Mutating a nanobody against a DUF4468 domain protein

The target is a DUF4468 domain-containing protein from the Chryseobacterium group.

Target sequence: MKKFSLFPSLMCMIFFSIVSCDKTSYKAVEERNFSDMPVGSVDTGASSAVKSVIKSEDSLALKLKDYIISKYLKPEDLRVIDPGERKFHMQQIDLNSDAKKEIFISFYTPYFCGSGGCTLLLLDSKLKLINRFTVIRTPITVDSQTENGWKVLWFKEGNSWKKLMNKNGKYPSNPSLVKPTEEVPETDAVKLFDTDTSKSYSF

Starting nanobody, numbered sequentially like the target: QVQLVESGGGLVQPGGSLRLSCAASRSISDFLVVGWYRQAPGKERESVASHQVDGEPEYADSVKGRFTISRDNAKNTVYLQMNSLKPEDTAVYYCTTQRFPNSKQSWGQGTQVTVSS

This is the structural model for those sequences.
């Protein structure tokens, strides 16, 4: 009864059509290369703010490269990764409302992936390891809902959701051990690593 | 490549116990992650227990309090102690290892556990 909400003309495809448009719009925005356009018209303070953000991300990427090479991997493991496969992605988000951003590092290349998914790292703002997640498939979903002062993480496996709650400063590291739920993320939840257009960094 | 061989499966009555062993062909101290999976007939393979060397063991809800994963580095062996066994625990049990969480999983051939009266 309530699930049919009396919208017969729009129930069918508008939502999944919008999903298609989102992918198209996303690629079109990426292909325009707004950051690569001639700079003759960008003398404003907004241009300066954009350059400041880009520089800050590149600085973090250098720190994360050093972390991966010197702290996370051993030299013998680094040597067996083809240079073209030494890639990572990163996204920052404040998970615990301390006004400092935690850092996700995701990997998609063969050394970091098994049959069920890939490695995902979570670091605090001081680059200390919080979680070493195993068997991850992106995107990951970060909810506005918190438990124990930390935002809830959601992982989708098949048609089911896994709700990961922080306890004592850590999330469950293996989502396959988490019980599936019929609960779903809030509609305003943020997806991380949602597209194949996220910037790749080398290490 | 590491070779993994599971043993210790068998037929057991409900409420009984079994200890599974997983012998590795090289030092298990080389592996940050060890784990156990199981597959019942007609079902998908599921994770049962996982242990990162510098963390606490993690368990599926269906086995918490009954199963214990451990490792013995001197014997290059991973264990699964299974207590208070139920018919629902009937499955082939597989040992797994990873050198890092970010590396390919190695798998054993499996050992059958049957819980039936």

All structures here are computed, so every effect on binding is a prediction rather than a measurement.

Q: The starting nanobody is the first baseline. Its S50 (CDR2) grazes target N174 and L177, and its N102 (CDR3) grazes target F112, C113 and T119. What follows from S to H at position 50 and N to Q at position 102?

A: The modelled interaction gets weaker, and the baseline stays. The variant has no reliable pose. Both side chains grow, so crowding is possible, but neither mutation can be singled out.

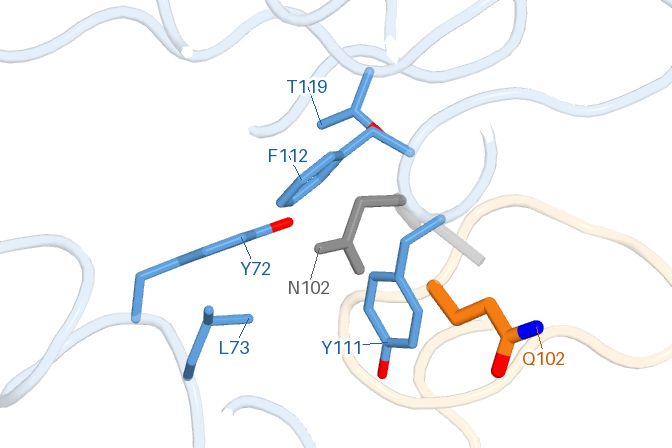
N to Q at position 102, overlaid on the earlier pose near target Y111, F112 and T119, with the old side chain gray, the new one orange and target residues blue. Dashes in these pictures mark polar contacts in a single prediction; the description keeps to bonds found in a majority of the models.

Q: Neither G55 (CDR2) nor Q105 (CDR3) steadily touches the target. What about G to D at position 55 with Q to E at position 105?

A: This is a predicted gain, and both mutations enter the baseline. D55 forms a salt bridge with target K170, while E105 packs on target G114 and hydrogen-bonds to S115, including its backbone. Binder P101 gains packing on target Y111 but loses a hydrogen bond to T119, and salt bridges from binder D54 and R99 to target R132 and E76 disappear. The new carboxylates, each with a suitable partner, plausibly outweigh those losses.

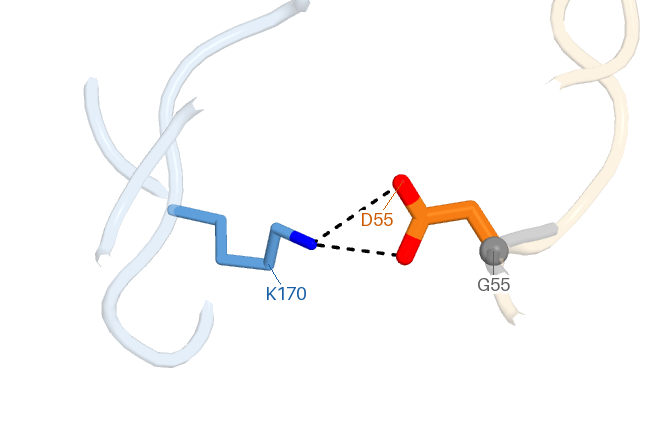
G to D at position 55, beside target K170.

Q: E58 (CDR2) packs on target S173 and hydrogen-bonds to the backbone of S173 and N174. Binder N102 now packs on target Y111. How does E to N at position 58 fare with N to M at position 102?

A: A large loss is predicted, with no dependable pose, and the baseline is kept. A carboxylate is a good acceptor for backbone NH groups, and the shorter, neutral asparagine may be a poor substitute. The methionine could also contribute.

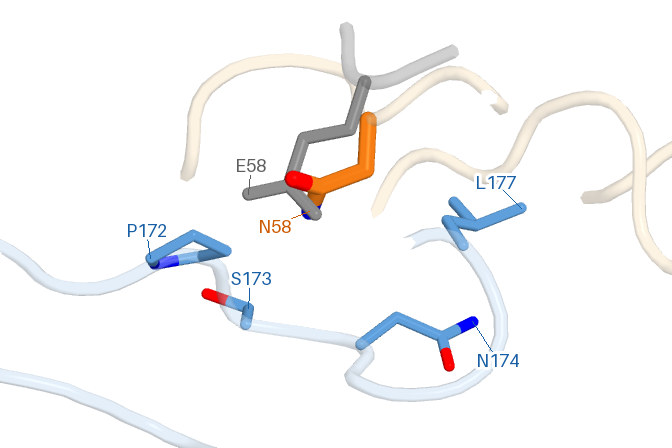
E to N at position 58, near target P172, S173, N174 and L177.

Q: E58 holds the target's S173–N174 backbone, and E105 engages target G114 and S115. What happens with E to D at position 58 and E to F at position 105?

A: The pair is predicted to be strongly deleterious and is dropped. No convincing pose emerges. Aspartate keeps the charge but is one carbon shorter, and phenylalanine's side chain cannot make glutamate's hydrogen bonds, so both polar anchors may fail together.

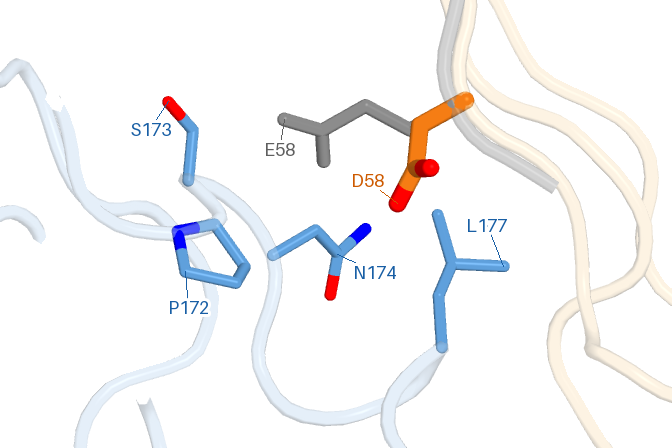
E to D at position 58, overlaid on the earlier pose near target S173 and N174.

Q: In CDR2, D55 pairs with target K170 and Y59 brushes target L177. What comes of D to W at position 55 and Y to W at position 59?

A: The result is a predicted loss, leaving the baseline in place. The pose is too uncertain to read, but tryptophan cannot form the salt bridge, and two bulky rings may be hard to accommodate.

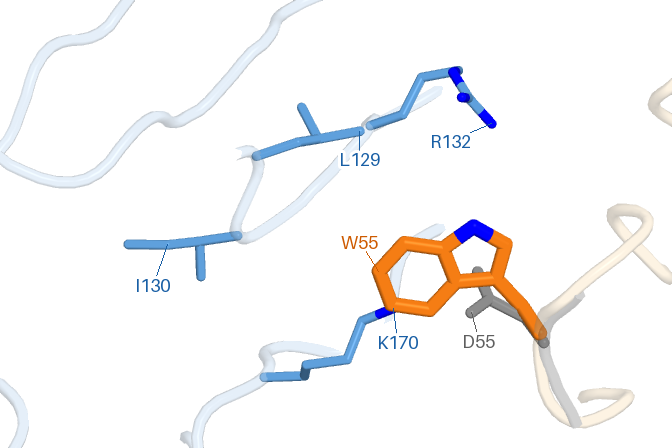
D to W at position 55, overlaid on the earlier pose near target I130, R132 and K170.

Q: In CDR3, Q98 barely reaches target T134, and N102 rests on target Y111. What is the effect of Q to I at position 98 and N to R at position 102?

A: The variant is predicted to be neutral and is not adopted. I98 has no steady contact, while R102 still packs on target Y111. Position 98 appears peripheral, and the packing at 102 apparently does not require asparagine.

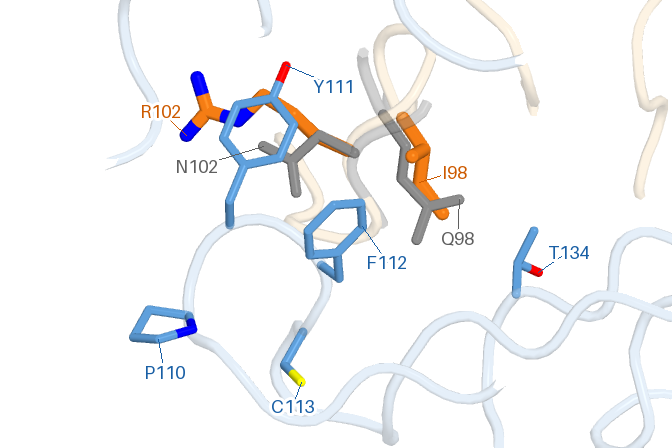
N to R at position 102 and Q to I at position 98, near target Y111, F112 and T134.

Q: L32 (CDR1) packs on target R132, and E58 binds the target's S173–N174 backbone. What about L to E at position 32 with E to L at position 58?

A: The modelled interaction gets much weaker, so the baseline stands. Glutamate might in principle pair with target R132, but no trustworthy pose appears. Leucine at 58 has no side-chain hydrogen-bond acceptor. Three different replacements of E58 have now accompanied large losses, which suggests it matters, although none was tested alone.

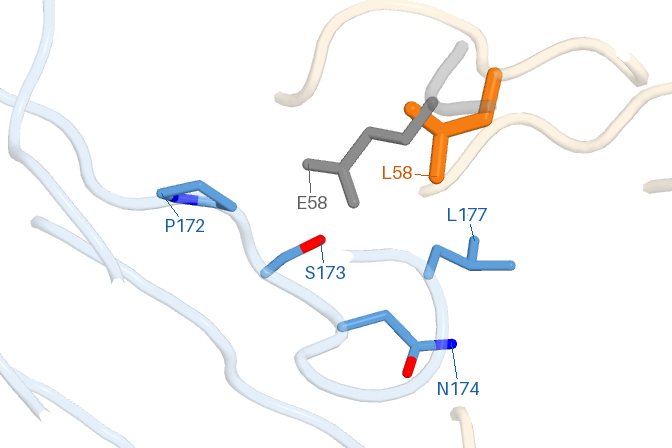
E to L at position 58, near target P172, S173, N174 and L177.

Q: R99 (CDR3) only skims target D77, and N102 packs on target Y111. How do R to L at position 99 and N to I at position 102 compare with the baseline?

A: The predicted interaction is about unchanged, and neither mutation is kept. L99 makes no steady contact. I102 packs on target T134 instead and forms a backbone-to-backbone hydrogen bond with target F112. One set of contacts seems to replace another of similar value.

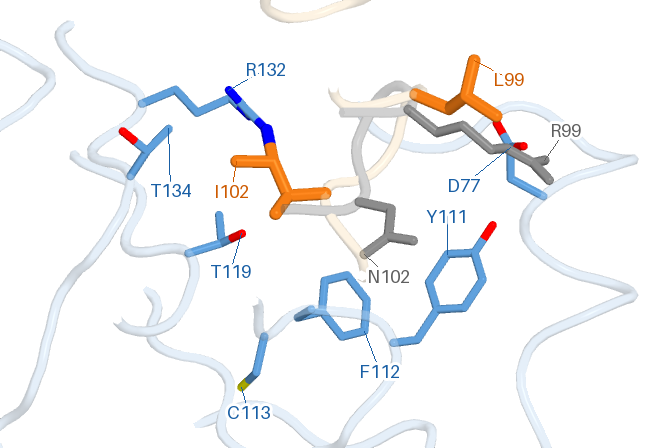
N to I at position 102 and R to L at position 99, near target D77, F112 and T134.

Q: L32 lies against target R132, and S50 lightly touches target N174 and L177. What follows from L to P at position 32 and S to R at position 50?

A: This brings a large predicted loss and is discarded. With no credible pose, the cause is uncertain: proline may distort CDR1, and arginine may be too large for the space serine occupies.

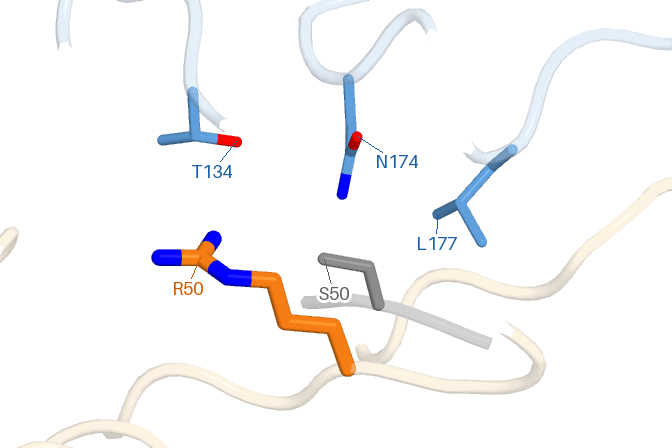
S to R at position 50, near target T134, N174 and L177.

Q: Y59 brushes target L177, while F100 (CDR3) packs on target Y72, K74 and R132. What happens with Y to N at position 59 and F to W at position 100?

A: The modelled interaction gets stronger, and this variant becomes the baseline. N59 still only brushes target L177. W100 keeps just the packing on target K74, and binder P101 loses its packing on target Y111. A broad indole ring can suit a lysine side chain, but these contacts do not explain the gain.

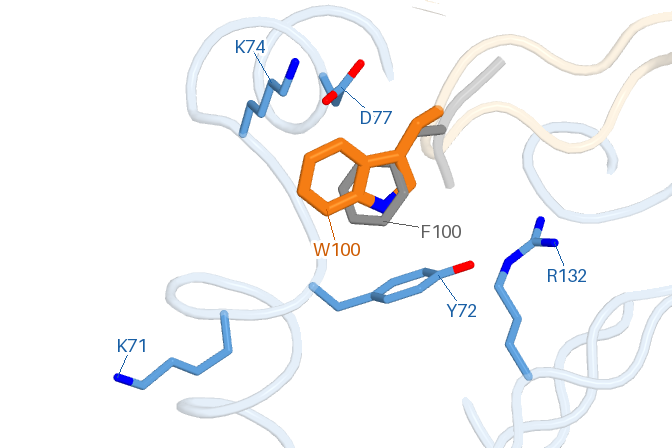
F to W at position 100, near target Y72, K74, D77 and R132.

Q: S50 grazes target N174 and L177. S103 (CDR3) packs on target F112 and C113 and hydrogen-bonds to T119, R132 and the backbone of Y111 and F112. What about S to A at position 50 with S to E at position 103?

A: The combination is predicted to be deleterious, and the baseline holds. A50 keeps its light contacts, but E103 has no steady partner and the pose shifts. Binder P101 moves from target Y72, L73 and D77 to F112 and G114, while binder W100 gains target Y111. Glutamate is probably too large for the site where serine's hydroxyl fits.

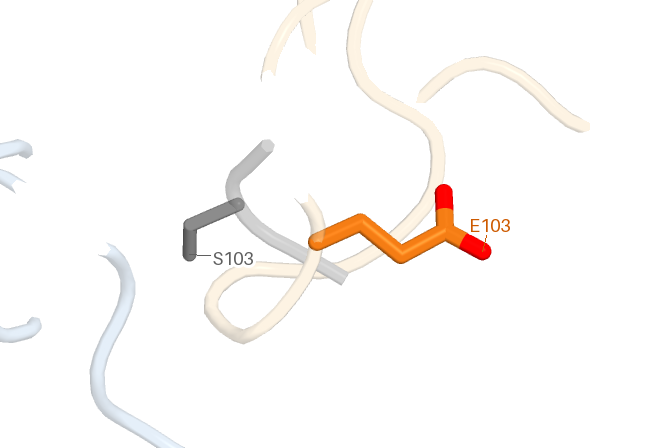
S to E at position 103, with the old binder overlaid on the new pose and no target residue near enough to draw.

Q: D55 forms the salt bridge with target K170, and S103 nestles against target residues 111–113. What comes of D back to G at position 55 and S to R at position 103?

A: A large predicted loss results, and neither is carried forward. G55 has no steady contact, and R103 packs on target Y111 and F112 without serine's hydrogen bonds. The pose shifts, costing packing at binder positions 101, 102 and 105 despite new contacts at 58 and 100. Position 103 again seems to need a small residue, though the lost salt bridge may add to the damage.

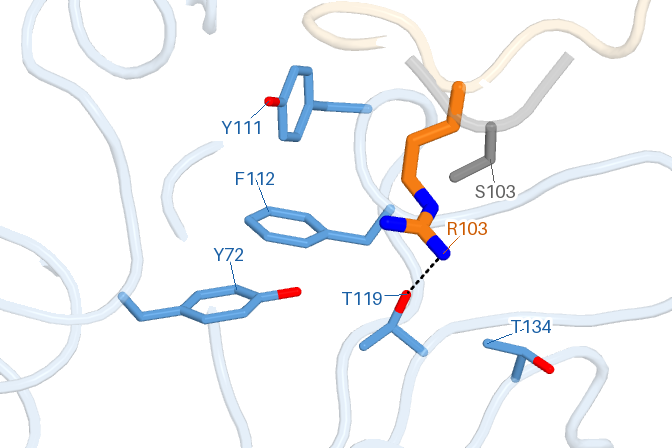
S to R at position 103, with the old binder overlaid on the new pose near target Y111, F112 and T119.

Q: D55 pairs with target K170, and P101 (CDR3) packs on target Y72, L73 and D77. How does D to N at position 55 fare with P to D at position 101?

A: The modelled interaction becomes far weaker, and the baseline remains. N55 hydrogen-bonds to target K170 and S173 but lacks the charge for a salt bridge. D101 merely grazes target Y111, and in the shifted pose binder S103 loses its backbone partners and its packing on target C113. A carboxylate probably sits poorly beside hydrophobic Y72 and L73 and acidic D77.

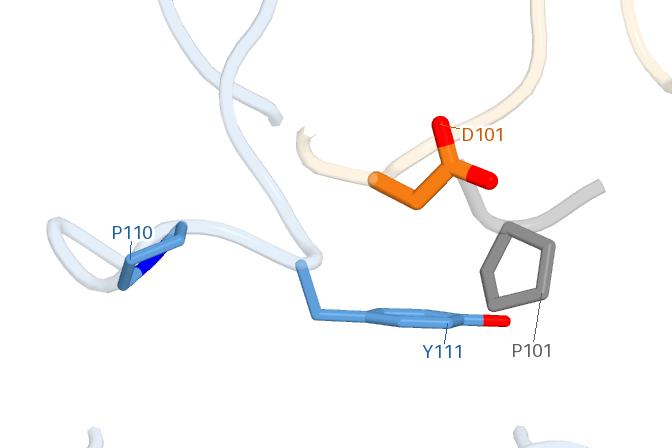
P to D at position 101, with the old binder overlaid on the new pose near target P110 and Y111.

Q: With D55 at target K170 and N102 on target Y111, what is the effect of D to F at position 55 and N to G at position 102?

A: This is a predicted loss and is set aside. F55 packs on target R132 and K170, and G102 forms backbone hydrogen bonds with target G114 and T134. Binder Q52, V53 and W100 also add contacts, but P101 leaves target L73 and D77, and S103 loses its bond to target Y111. The new contacts apparently cannot replace the salt bridge and the former CDR3 fit.

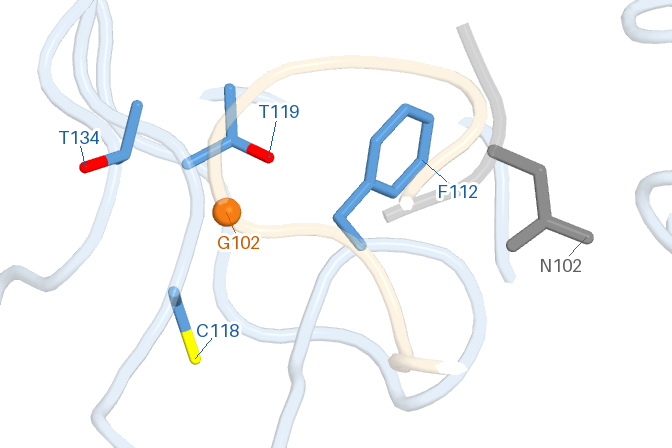
N to G at position 102, with the old binder overlaid on the new pose near target F112, T119 and T134.

Q: N59 barely touches target L177, and P101 packs on target Y72, L73 and D77. What about N back to Y at position 59 with P to A at position 101?

A: The pair is predicted to be beneficial and forms the new baseline. Y59 touches target L177 just as lightly, and A101 packs only on target Y72. The contacts offer no clear explanation. Alanine stays small and nonpolar and may let CDR3 relax, but the restored tyrosine could also be responsible.

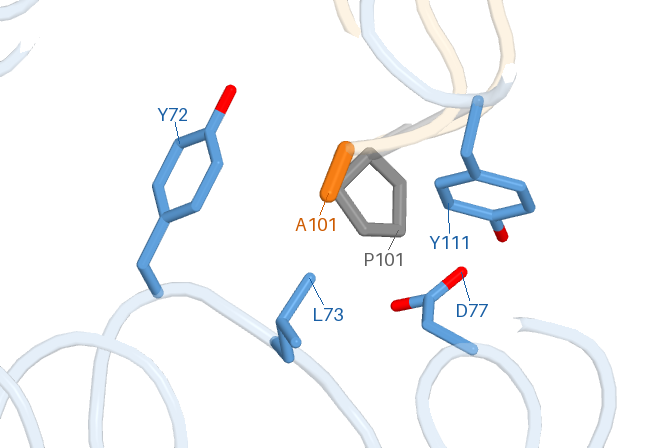
P to A at position 101, near target Y72, L73, D77 and Y111.

Q: Neither V33 (CDR1) nor D54 (CDR2) has a steady target contact. What follows from V to D at position 33 and D to E at position 54?

A: The modelled interaction gets weaker, so the baseline is retained. D33 forms a salt bridge with target R132, while E54 finds no partner. Binder R99 gains a salt bridge with target D77 and W100 packs on target Y72, but binder Q52 and E105 lose their packing on target R132 and G114. New salt bridges may not repay the cost of desolvating a charge and disturbing established contacts.

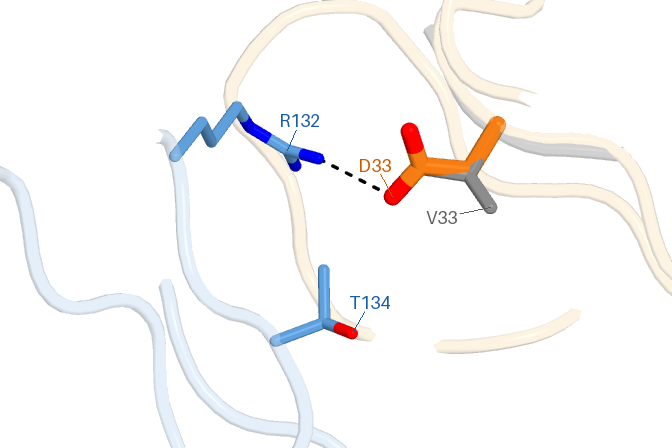
V to D at position 33, with the old binder overlaid on the new pose near target R132 and T134.

Q: N102 packs on target Y111, while E105 packs on target G114 and hydrogen-bonds to the S115 backbone. What happens with N to S at position 102 and E to F at position 105?

A: The variant is predicted to be strongly deleterious and is not kept. S102 retains target Y111 and adds a backbone hydrogen bond to target R132, and binder W100 gains one to Y111. F105, however, only skims target V135. Losing glutamate's hold on the target loop is the likelier cause, consistent with the earlier variant carrying F105.

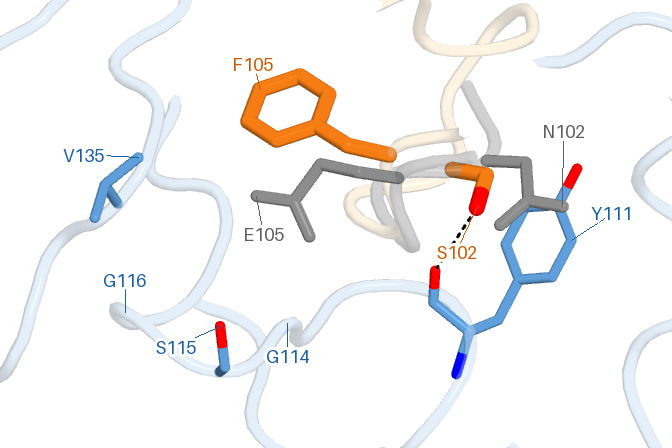
E to F at position 105 and N to S at position 102, near target Y111, G114, S115 and V135.

The best design carries G to D at position 55, F to W at position 100, P to A at position 101 and Q to E at position 105. It is predicted to bind far better than the starting nanobody, with moderate confidence in the modelled interface.

Final sequence: QVQLVESGGGLVQPGGSLRLSCAASRSISDFLVVGWYRQAPGKERESVASHQVDDEPEYADSVKGRFTISRDNAKNTVYLQMNSLKPEDTAVYYCTTQRWANSKESWGQGTQVTVSS

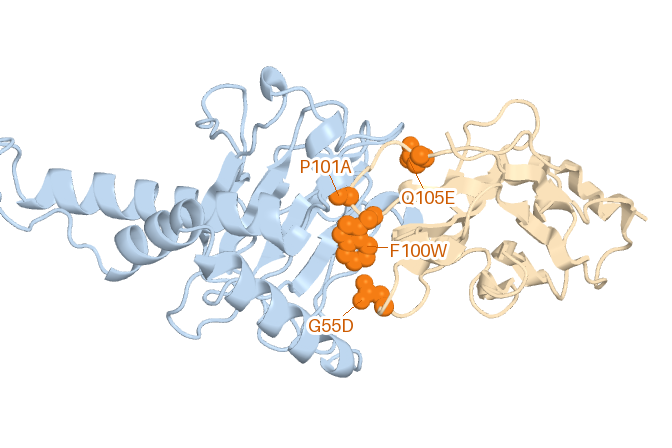
The final complex, with the target pale blue, the binder pale orange and side chains that differ from the start as orange spheres.

Because mutations came in pairs, the lessons for single positions are inferences. The predictions favor three acidic binder residues: D55 against target K170, E58 reaching the backbone of target S173 and N174, and E105 at target G114 and S115. They also favor a small, hydroxyl-bearing S103 against target Y111, F112, C113 and T119. Around these anchors, an aromatic W100 lies on target K74 and a small, nonpolar A101 on target Y72. Binder L32 and Q52 engage target R132, and framework S47 packs on target S176 and L177.

Positions 98, 99 and 102 look more tolerant, though several variants changing 102 lose ground. The predictions argue against shortening or neutralizing E58, removing the charge at 55 or 105, putting bulky residues at 50 or 103, and introducing aspartate at 33 or 101. Overall, they favor preserving these well-matched contacts over simply adding more.